Scientist: The target is TsaE, a tRNA threonylcarbamoyladenosine biosynthesis protein from Alphaproteobacteria: MQKKNKENGIEFFVESEKDTELIARRLAKIVQKKDIVALSGDLGVGKTVFARAFINALPGALEEVLSPSFPILQIYERAKVEVYHFDFFRLEKPEDAFELGIEEAFGCAISLIEWPERLDFFLPKKSLEIEISFLGGVTERVIKMSGSKVWSKRIRNI

The starting binder is an antibody Fv, numbered sequentially along its heavy and light chains: VH: EVQLVESGGGLVQPGGSLRLSCAASGFDVSLLEMHWVRQAPGKGLEWVASIDPLVSDTYYADSVKGRFTISADTSKNTAYLQMNSLRAEDTAVYYCARANPTPAYSRDVSLEYWGQGTLVTVSS VL: DIQMTQSPSSLSASVGDRVTITCRASQSIGDYLAWYQQKPGKAPKLLIYSATSLLSGVPSRFSGSRSGTDFTLTISSLQPEDFATYYCQQYDDETNTLTFGQGTKVEIK

Modelled complex:
Amino acid sequence: MQKKNKENGIEFFVESEKDTELIARRLAKIVQKKDIVALSGDLGVGKTVFARAFINALPGALEEVLSPSFPILQIYERAKVEVYHFDFFRLEKPEDAFELGIEEAFGCAISLIEWPERLDFFLPKKSLEIEISFLGGVTERVIKMSGSKVWSKRIRNI
Amino acid sequence: EVQLVESGGGLVQPGGSLRLSCAASGFDVSLLEMHWVRQAPGKGLEWVASIDPLVSDTYYADSVKGRFTISADTSKNTAYLQMNSLRAEDTAVYYCARANPTPAYSRDVSLEYWGQGTLVTVSS
Amino acid sequence: DIQMTQSPSSLSASVGDRVTITCRASQSIGDYLAWYQQKPGKAPKLLIYSATSLLSGVPSRFSGSRSGTDFTLTISSLQPEDFATYYCQQYDDETNTLTFGQGTKVEIK
Repeated sequence: MQKKNKENGIEFFVESEKDTELIARRLAKIVQKKDIVALSGDLGVGKTVFARAFINALPGALEEVLSPSFPILQIYERAKVEVYHFDFFRLEKPEDAFELGIEEAFGCAISLIEWPERLDFFLPKKSLEIEISFLGGVTERVIKMSGSKVWSKRIRNI
Repeated sequence: EVQLVESGGGLVQPGGSLRLSCAASGFDVSLLEMHWVRQAPGKGLEWVASIDPLVSDTYYADSVKGRFTISADTSKNTAYLQMNSLRAEDTAVYYCARANPTPAYSRDVSLEYWGQGTLVTVSS
Repeated sequence: DIQMTQSPSSLSASVGDRVTITCRASQSIGDYLAWYQQKPGKAPKLLIYSATSLLSGVPSRFSGSRSGTDFTLTISSLQPEDFATYYCQQYDDETNTLTFGQGTKVEIK
């Protein structure tokens, strides 16, 4: 796994699911209540692998974590915080997210959002944006993390 | 059509309080950033406060921090600025403004729609 | 703290002139800069956002550019309705605060 620091974030060149899991666990150690993590990438790229490792790295009982493509939302109760795991693949209109408790998540919990582009301009600017993309080989990926100056400073040493 | 109408300005003594209202139409105030910007007579623009109601975050200029509170009431589609411990230097026209909605990947802030302002005069 | 220095504070120009107004940031602000026009007794009007993007409905004689921490608003051929005061505004994505420049009054010569 290779890391490159960028002006607005970090790129990781990963070779396996283990590398993806490690990055997710490292991120989990620095997140705080009210943080929003937006996770983008094509189907099968590793978003669920990232989400599972992220959620289970927070103190609490191990959970079976799947992308909630049909229910759109799954809530995981960790020792000191809840994680709202959204999958907006099936979201028809950005406004429909409000019926799913997105305001409660943003105000009180950690939000982990798959397919964040479906929120359009409702995705808060304070979000950490993570893009996972294929890199040639079967298991190789690029994981790009970017955000505001606040996030760039927080993720510098992941 | 987006419209913003400020009200609640007036004459108040130093140390007093006043609440400004910004009635919005043409969009849902709960969904977009609302800002207050003031302009002292004959002077430039000064940003005062903002609220992003979707994430329940508020921000303030140092000159007003601790004295002013921005809020929004979604049932009335209205943003407010509660101004306490008013000083002579708070005398200004107060504008409310709505942020320019940007694509998800953009983090810039600019103010697309503005009200016509309400005058606050702090004088003995 | 990000400081914005806007210059000139005023200028006199004739209809048809090319007008250039500058803002300099004390540190890098990316493209997080907007330009506004304000006429006496009126609210400001957004012209340019993200340093170079022209808001829909704003005449194409207005343009914005960036070179490092220097930002420029250009009016290619000044029209009678362009006599106004112009402000730049930066957004600081670390503190989530906005700062306006001091303003540039464009007057008829």

Where does it sit?

Colleague: Every structure and outcome here is a computed prediction, with no laboratory measurement behind it. The heavy CDR-H1 and CDR-H2 loops cover a hydrophobic patch formed by the target's Phe98, Phe106, Phe121 and Phe122. Nearby target lysines meet acidic antibody residues: Lys125 pairs with heavy Glu33, Lys34 and Lys126 with heavy Asp57, and Lys153 with light Glu94. CDR-H3 reaches from the target's Phe121 to its Glu129, while CDR-L3 lies against its Ser148 and Lys149.

Scientist: What happens with heavy glutamate 33 to glutamine?

Colleague: The modelled interface deteriorates sharply. Glu33, in CDR-H1, forms a salt bridge with the target's Lys125, which the neutral glutamine only grazes. Heavy Thr102 and the backbone of heavy Ser106 pick up hydrogen bonds to that lysine, but heavy Arg107 stops packing against it and the target's Ser148. Neutral hydrogen bonds seem a poor substitute for the charge pair.

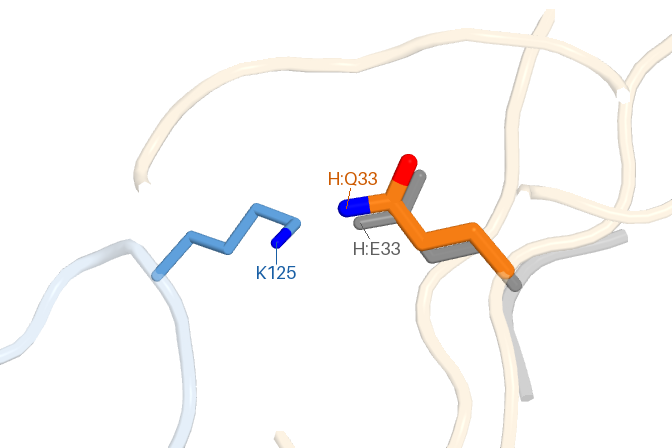
Heavy glutamate 33 to glutamine beside target Lys125, with the old side chain gray, the new one orange and target residues blue. Each close-up shows one of several predicted models, with close polar atoms joined by dashes; the description keeps to bonds found in a majority of the models.

Scientist: And light aspartate 93 to tyrosine?

Colleague: That mutant ranks far lower. Asp93, in CDR-L3, rests against the target's Ser148 and Lys149 and hydrogen-bonds to the Lys149 backbone. With tyrosine, the antibody has no reliable placement. A large neutral ring may be unable to replace a short acid so close to the target's main chain.

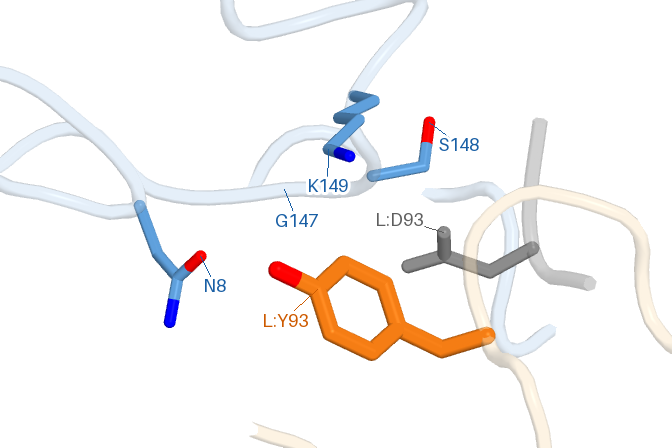
Light aspartate 93 to tyrosine, with target Asn8, Gly147, Ser148 and Lys149.

Scientist: Suppose we combine heavy arginine 107 to asparagine with light tyrosine 91 to histidine.

Colleague: The pair is predicted to bind much worse. Arg107, in CDR-H3, bridges to the target's Glu129 and lies along its Lys125, Gly147 and Ser148. Light Tyr91 also presses on Lys125. Asparagine lacks arginine's reach and charge, and histidine offers a smaller ring. Either could be responsible, and the mutant's pose is too uncertain to say more.

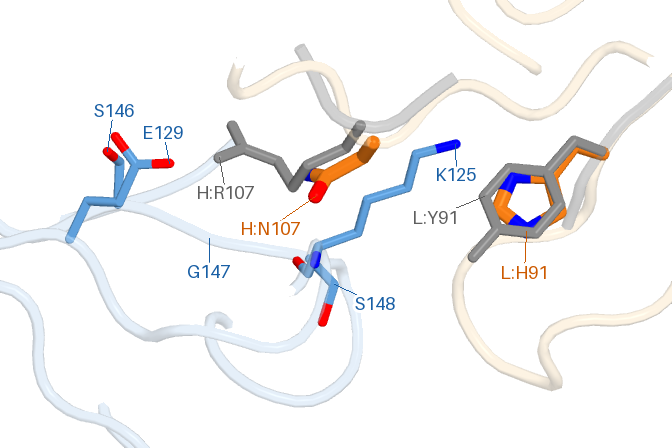
Heavy arginine 107 to asparagine and light tyrosine 91 to histidine, with target Lys125, Glu129 and Ser146 to Ser148.

Scientist: How does heavy leucine 32 to glutamate fare?

Colleague: It is computed to be unfavorable. Leu32 lies against the target's Phe121, whereas glutamate finds no lasting partner, and heavy Pro101 loses its hold on the same ring. A carboxylate probably prefers water to this hydrophobic surface.

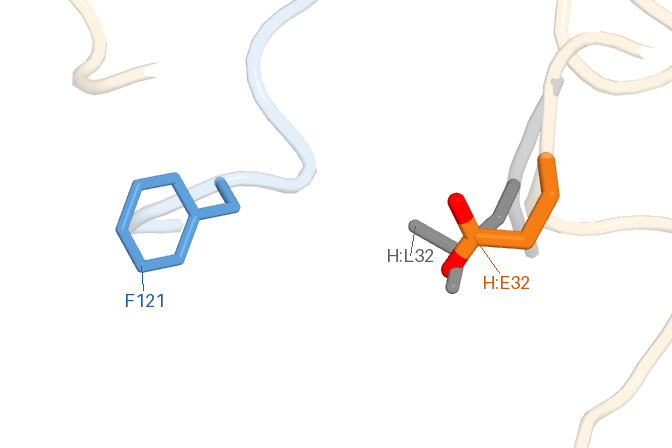
Heavy leucine 32 to glutamate, beside target Phe121.

Scientist: What about heavy valine 55 to glutamate?

Colleague: It ranks far below the running best, which is still the starting design. Val55, in CDR-H2, nestles among the target's Phe106, Pro124 and Lys126, and the mutant yields no trustworthy complex. Despite the nearby lysine, I infer that this spot suits a compact hydrophobic group better than a charge.

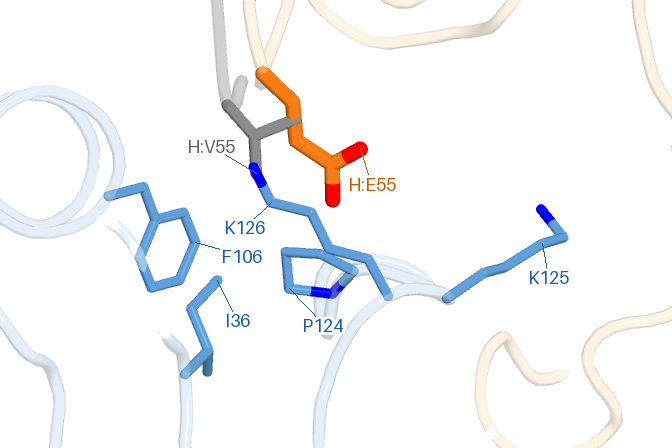
Heavy valine 55 to glutamate, with target Ile36, Phe106, Pro124, Lys125 and Lys126.

Scientist: What does heavy proline 101 to leucine do?

Colleague: The modelled interface improves, and this mutant becomes the running best. Leucine keeps proline's contact with the target's Phe121. The gains lie elsewhere: heavy Leu32 reaches the target's Phe122, and heavy Tyr105 settles against its Pro116 and Leu123. Removing proline's backbone constraint may let CDR-H3 fit more closely while keeping a hydrophobic partner for Phe121.

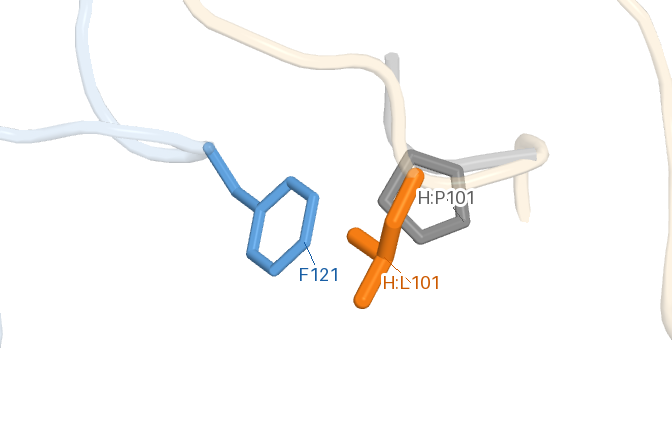
Heavy proline 101 to leucine, beside target Phe121.

Scientist: On that design, what about heavy alanine 104 to lysine together with heavy tyrosine 105 to phenylalanine?

Colleague: The ranking is essentially unchanged, so neither is kept. Ala104 touches the target's Asp120 and Leu123, while lysine retains only Asp120. Tyr105 lies against the target's Pro116, Leu123 and Glu129, but phenylalanine makes no persistent contact here. Heavy Leu32 shifts from the target's Phe122 to Phe121, and light Asp93 slips off its Lys149. The contacts don't explain why these losses cost nothing overall.

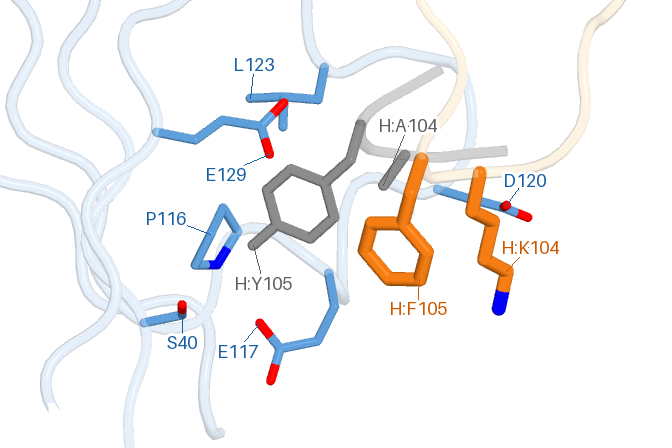
Heavy alanine 104 to lysine and tyrosine 105 to phenylalanine, with target residues including Pro116, Asp120, Leu123 and Glu129.

Scientist: How about light aspartate 93 to leucine?

Colleague: Predicted binding is much worse. In the running best, Asp93 still sits against the target's Ser148 and Lys149, but leucine leaves the complex without a dependable pose. Since leucine is smaller than tyrosine, ring bulk alone is an unlikely explanation. Both replacements remove a negative charge beside a lysine.

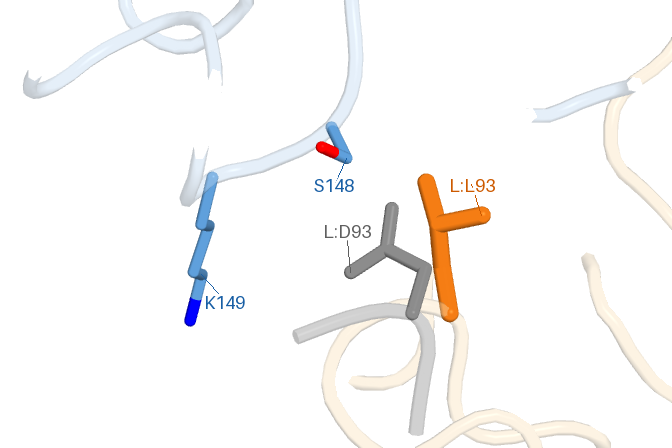
Light aspartate 93 to leucine, with target Ser148 and Lys149.

Scientist: Take heavy leucine 101 to serine along with light glutamate 94 to aspartate.

Colleague: Together they are computed to be strongly unfavorable, and no clear binding arrangement emerges. Leu101 covers the target's Phe121, while Glu94 lies along its Lys149 and forms a salt bridge with its Lys153. Serine gives up hydrophobic surface, and aspartate keeps the charge but shortens its reach. We cannot tell which matters more.

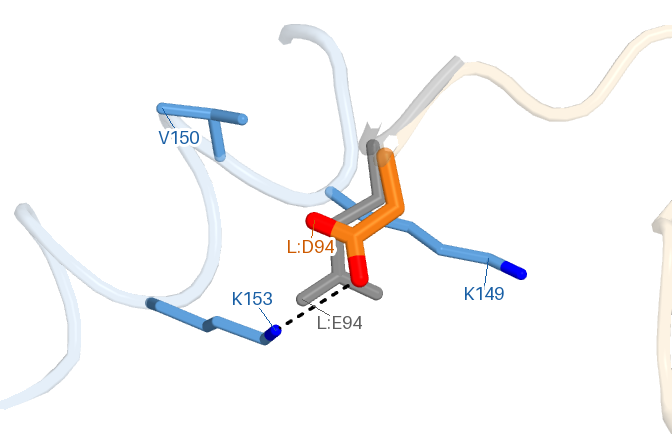
Light glutamate 94 to aspartate, with target Lys149, Val150 and Lys153.

Scientist: And heavy tyrosine 105 to histidine?

Colleague: It ranks about level with the running best, which stays in place. Histidine gives up tyrosine's packing on the target's Pro116 and Leu123 and only brushes its Glu129. Heavy Leu32 again trades the target's Phe122 for Phe121. The position appears to tolerate a smaller, more polar ring without benefiting from it.

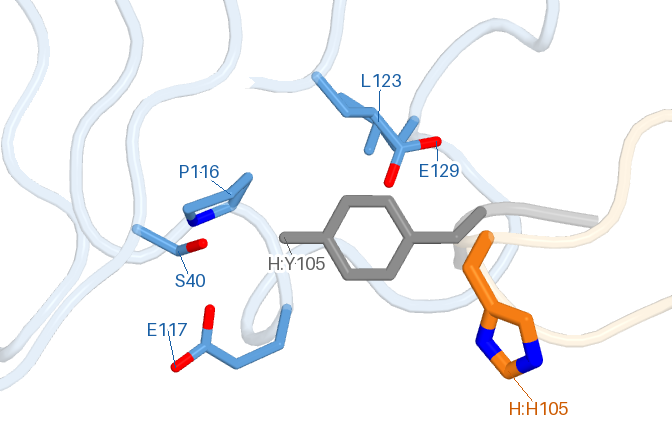
Heavy tyrosine 105 to histidine, with target Ser40, Pro116, Glu117, Leu123 and Glu129.

Scientist: What comes of light glutamate 94 to lysine?

Colleague: The modelled interface deteriorates badly, to the point that the antibody's position is uncertain. The replacement removes the salt bridge to the target's Lys153 and would put a positive charge beside both that residue and its Lys149. Repulsion is the likely reason.

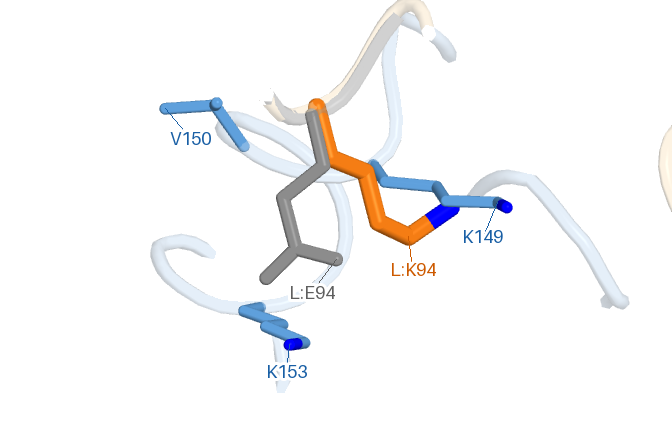
Light glutamate 94 to lysine, laid onto the earlier design's pose, with target Lys149, Val150 and Lys153.

Scientist: What about light aspartate 93 to glutamine?

Colleague: This mutant ranks much lower, with no convincing pose to replace aspartate's fit against the target's Ser148 and Lys149. Glutamine can form hydrogen bonds, so polarity alone seems insufficient. Tyrosine, leucine and glutamine are all larger than aspartate and all neutral, so size, charge or both could matter.

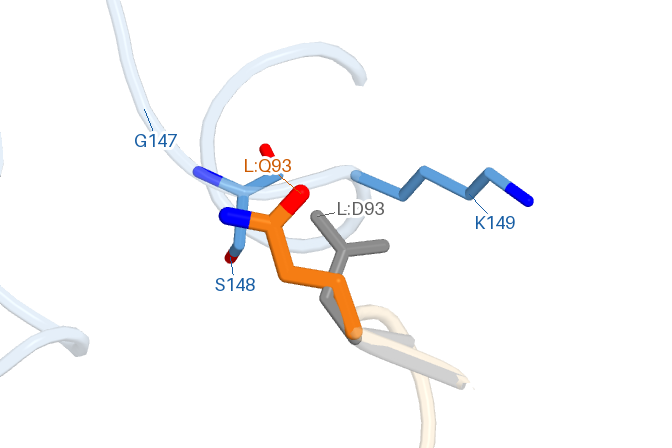
Light aspartate 93 to glutamine, laid onto the earlier design's pose, with target Gly147, Ser148 and Lys149.

Scientist: And heavy tyrosine 105 to phenylalanine by itself?

Colleague: It is predicted to bind better and becomes the running best, keeping heavy Leu101. The ring stays against the target's Pro116, Leu123 and Glu129, and heavy Leu32 adds contact with its Phe121. Without the hydroxyl, the ring may be easier to bury against proline and leucine. Since the same replacement brings no gain alongside heavy Lys104, that lysine appears to cancel the benefit.

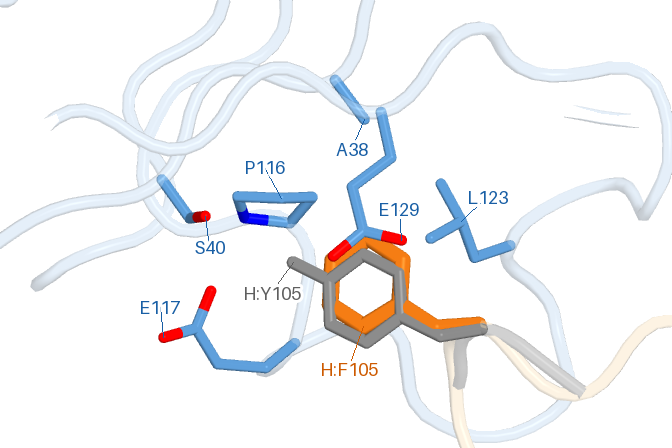
Heavy tyrosine 105 to phenylalanine, with target Ala38, Ser40, Pro116, Glu117, Leu123 and Glu129.

Scientist: From there, what about heavy alanine 104 to valine with heavy phenylalanine 105 to tyrosine?

Colleague: That combination ranks far lower. Valine keeps alanine's packing on the target's Asp120 and Leu123 and adds its Glu117, but the main-chain hydrogen bond between Ala104 and Asp120 disappears. Tyrosine retains the ring contacts and hydrogen-bonds to Glu117, so added contacts are no guarantee of a gain. Restoring tyrosine presumably gives back the earlier improvement, and branched valine may also disturb the loop, though its effect is not isolated.

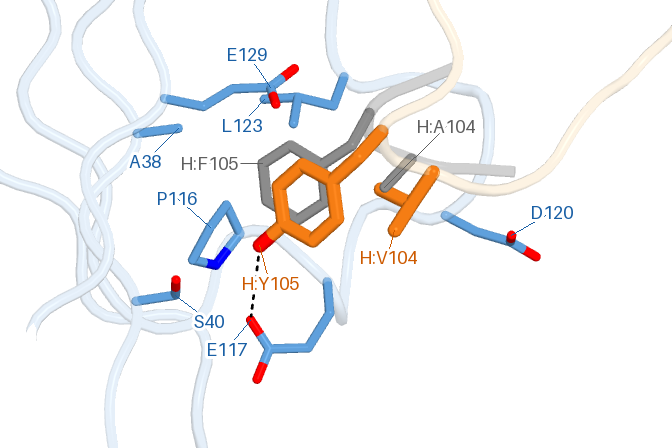
Heavy alanine 104 to valine and phenylalanine 105 to tyrosine, with target residues including Pro116, Glu117, Asp120 and Leu123.

Scientist: How do heavy leucine 31 to arginine and heavy threonine 102 to leucine fare together?

Colleague: They are computed to be favorable, and both join the running best. Leu31 lies against the target's Phe98 and Phe122, whereas arginine keeps only Phe98. Heavy position 102 just skims the target's Asp120 and Phe121, whether it holds threonine or leucine. These contacts don't account for the gain, and neither replacement can be credited alone.

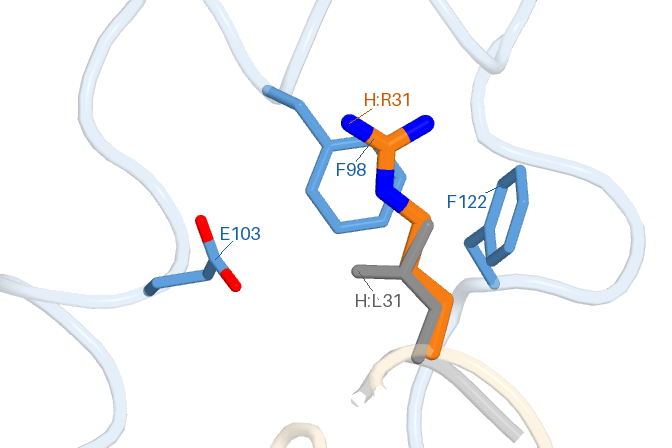
Heavy leucine 31 to arginine, with target Phe98, Glu103 and Phe122.

Scientist: What does heavy valine 109 to glutamine do?

Colleague: The mutant is predicted to bind far worse and has no well-defined placement. Val109, in CDR-H3, sits against the target's Lys125. A lysine's stalk is hydrocarbon, and compact valine probably supports it better than a longer, polar side chain can.

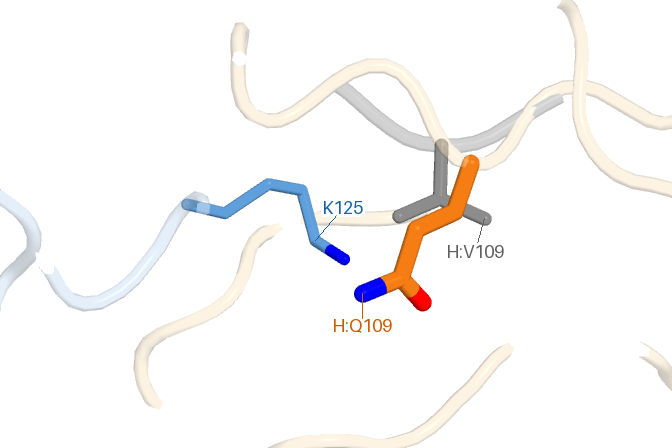
Heavy valine 109 to glutamine, laid onto the earlier design's pose, beside target Lys125.

Scientist: Which design is best overall?

Colleague: The one carrying heavy leucine 31 to arginine, proline 101 to leucine, threonine 102 to leucine and tyrosine 105 to phenylalanine, with the light chain unchanged. It ranks far higher than the start, and its interface is predicted with confidence: VH: EVQLVESGGGLVQPGGSLRLSCAASGFDVSRLEMHWVRQAPGKGLEWVASIDPLVSDTYYADSVKGRFTISADTSKNTAYLQMNSLRAEDTAVYYCARANLLPAFSRDVSLEYWGQGTLVTVSS VL: DIQMTQSPSSLSASVGDRVTITCRASQSIGDYLAWYQQKPGKAPKLLIYSATSLLSGVPSRFSGSRSGTDFTLTISSLQPEDFATYYCQQYDDETNTLTFGQGTKVEIK

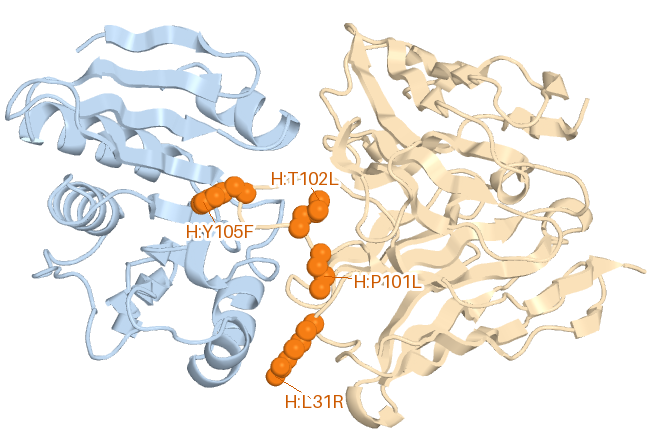
The whole final complex, with the target pale blue, the binder pale orange and side chains that differ from the start as orange spheres.

Scientist: So what does this target want from a binder?

Colleague: The predictions favor hydrophobic side chains over the target's phenylalanines: heavy Leu32 and Leu101 at Phe121, and heavy Val55 at Phe106. Heavy Leu54 lies on that patch too, though it is never varied. They also favor phenylalanine at heavy 105 against the target's Pro116 and Leu123, probably with a small alanine at heavy 104. Heavy Arg31 and Leu102 are supported only as a pair.

Around the target's lysines, they favor acids: heavy Glu33 for Lys125, and light Asp93 and Glu94 for Lys149 and Lys153. Heavy Val109 flanks Lys125, as do light Tyr91 and heavy Arg107, the latter also pairing with the target's Glu129, though those two are only changed together. The replacements to avoid, by these predictions, put acids on the hydrophobic patch, neutralize or reverse the acids facing the lysines, or give heavy 109 a longer polar side chain.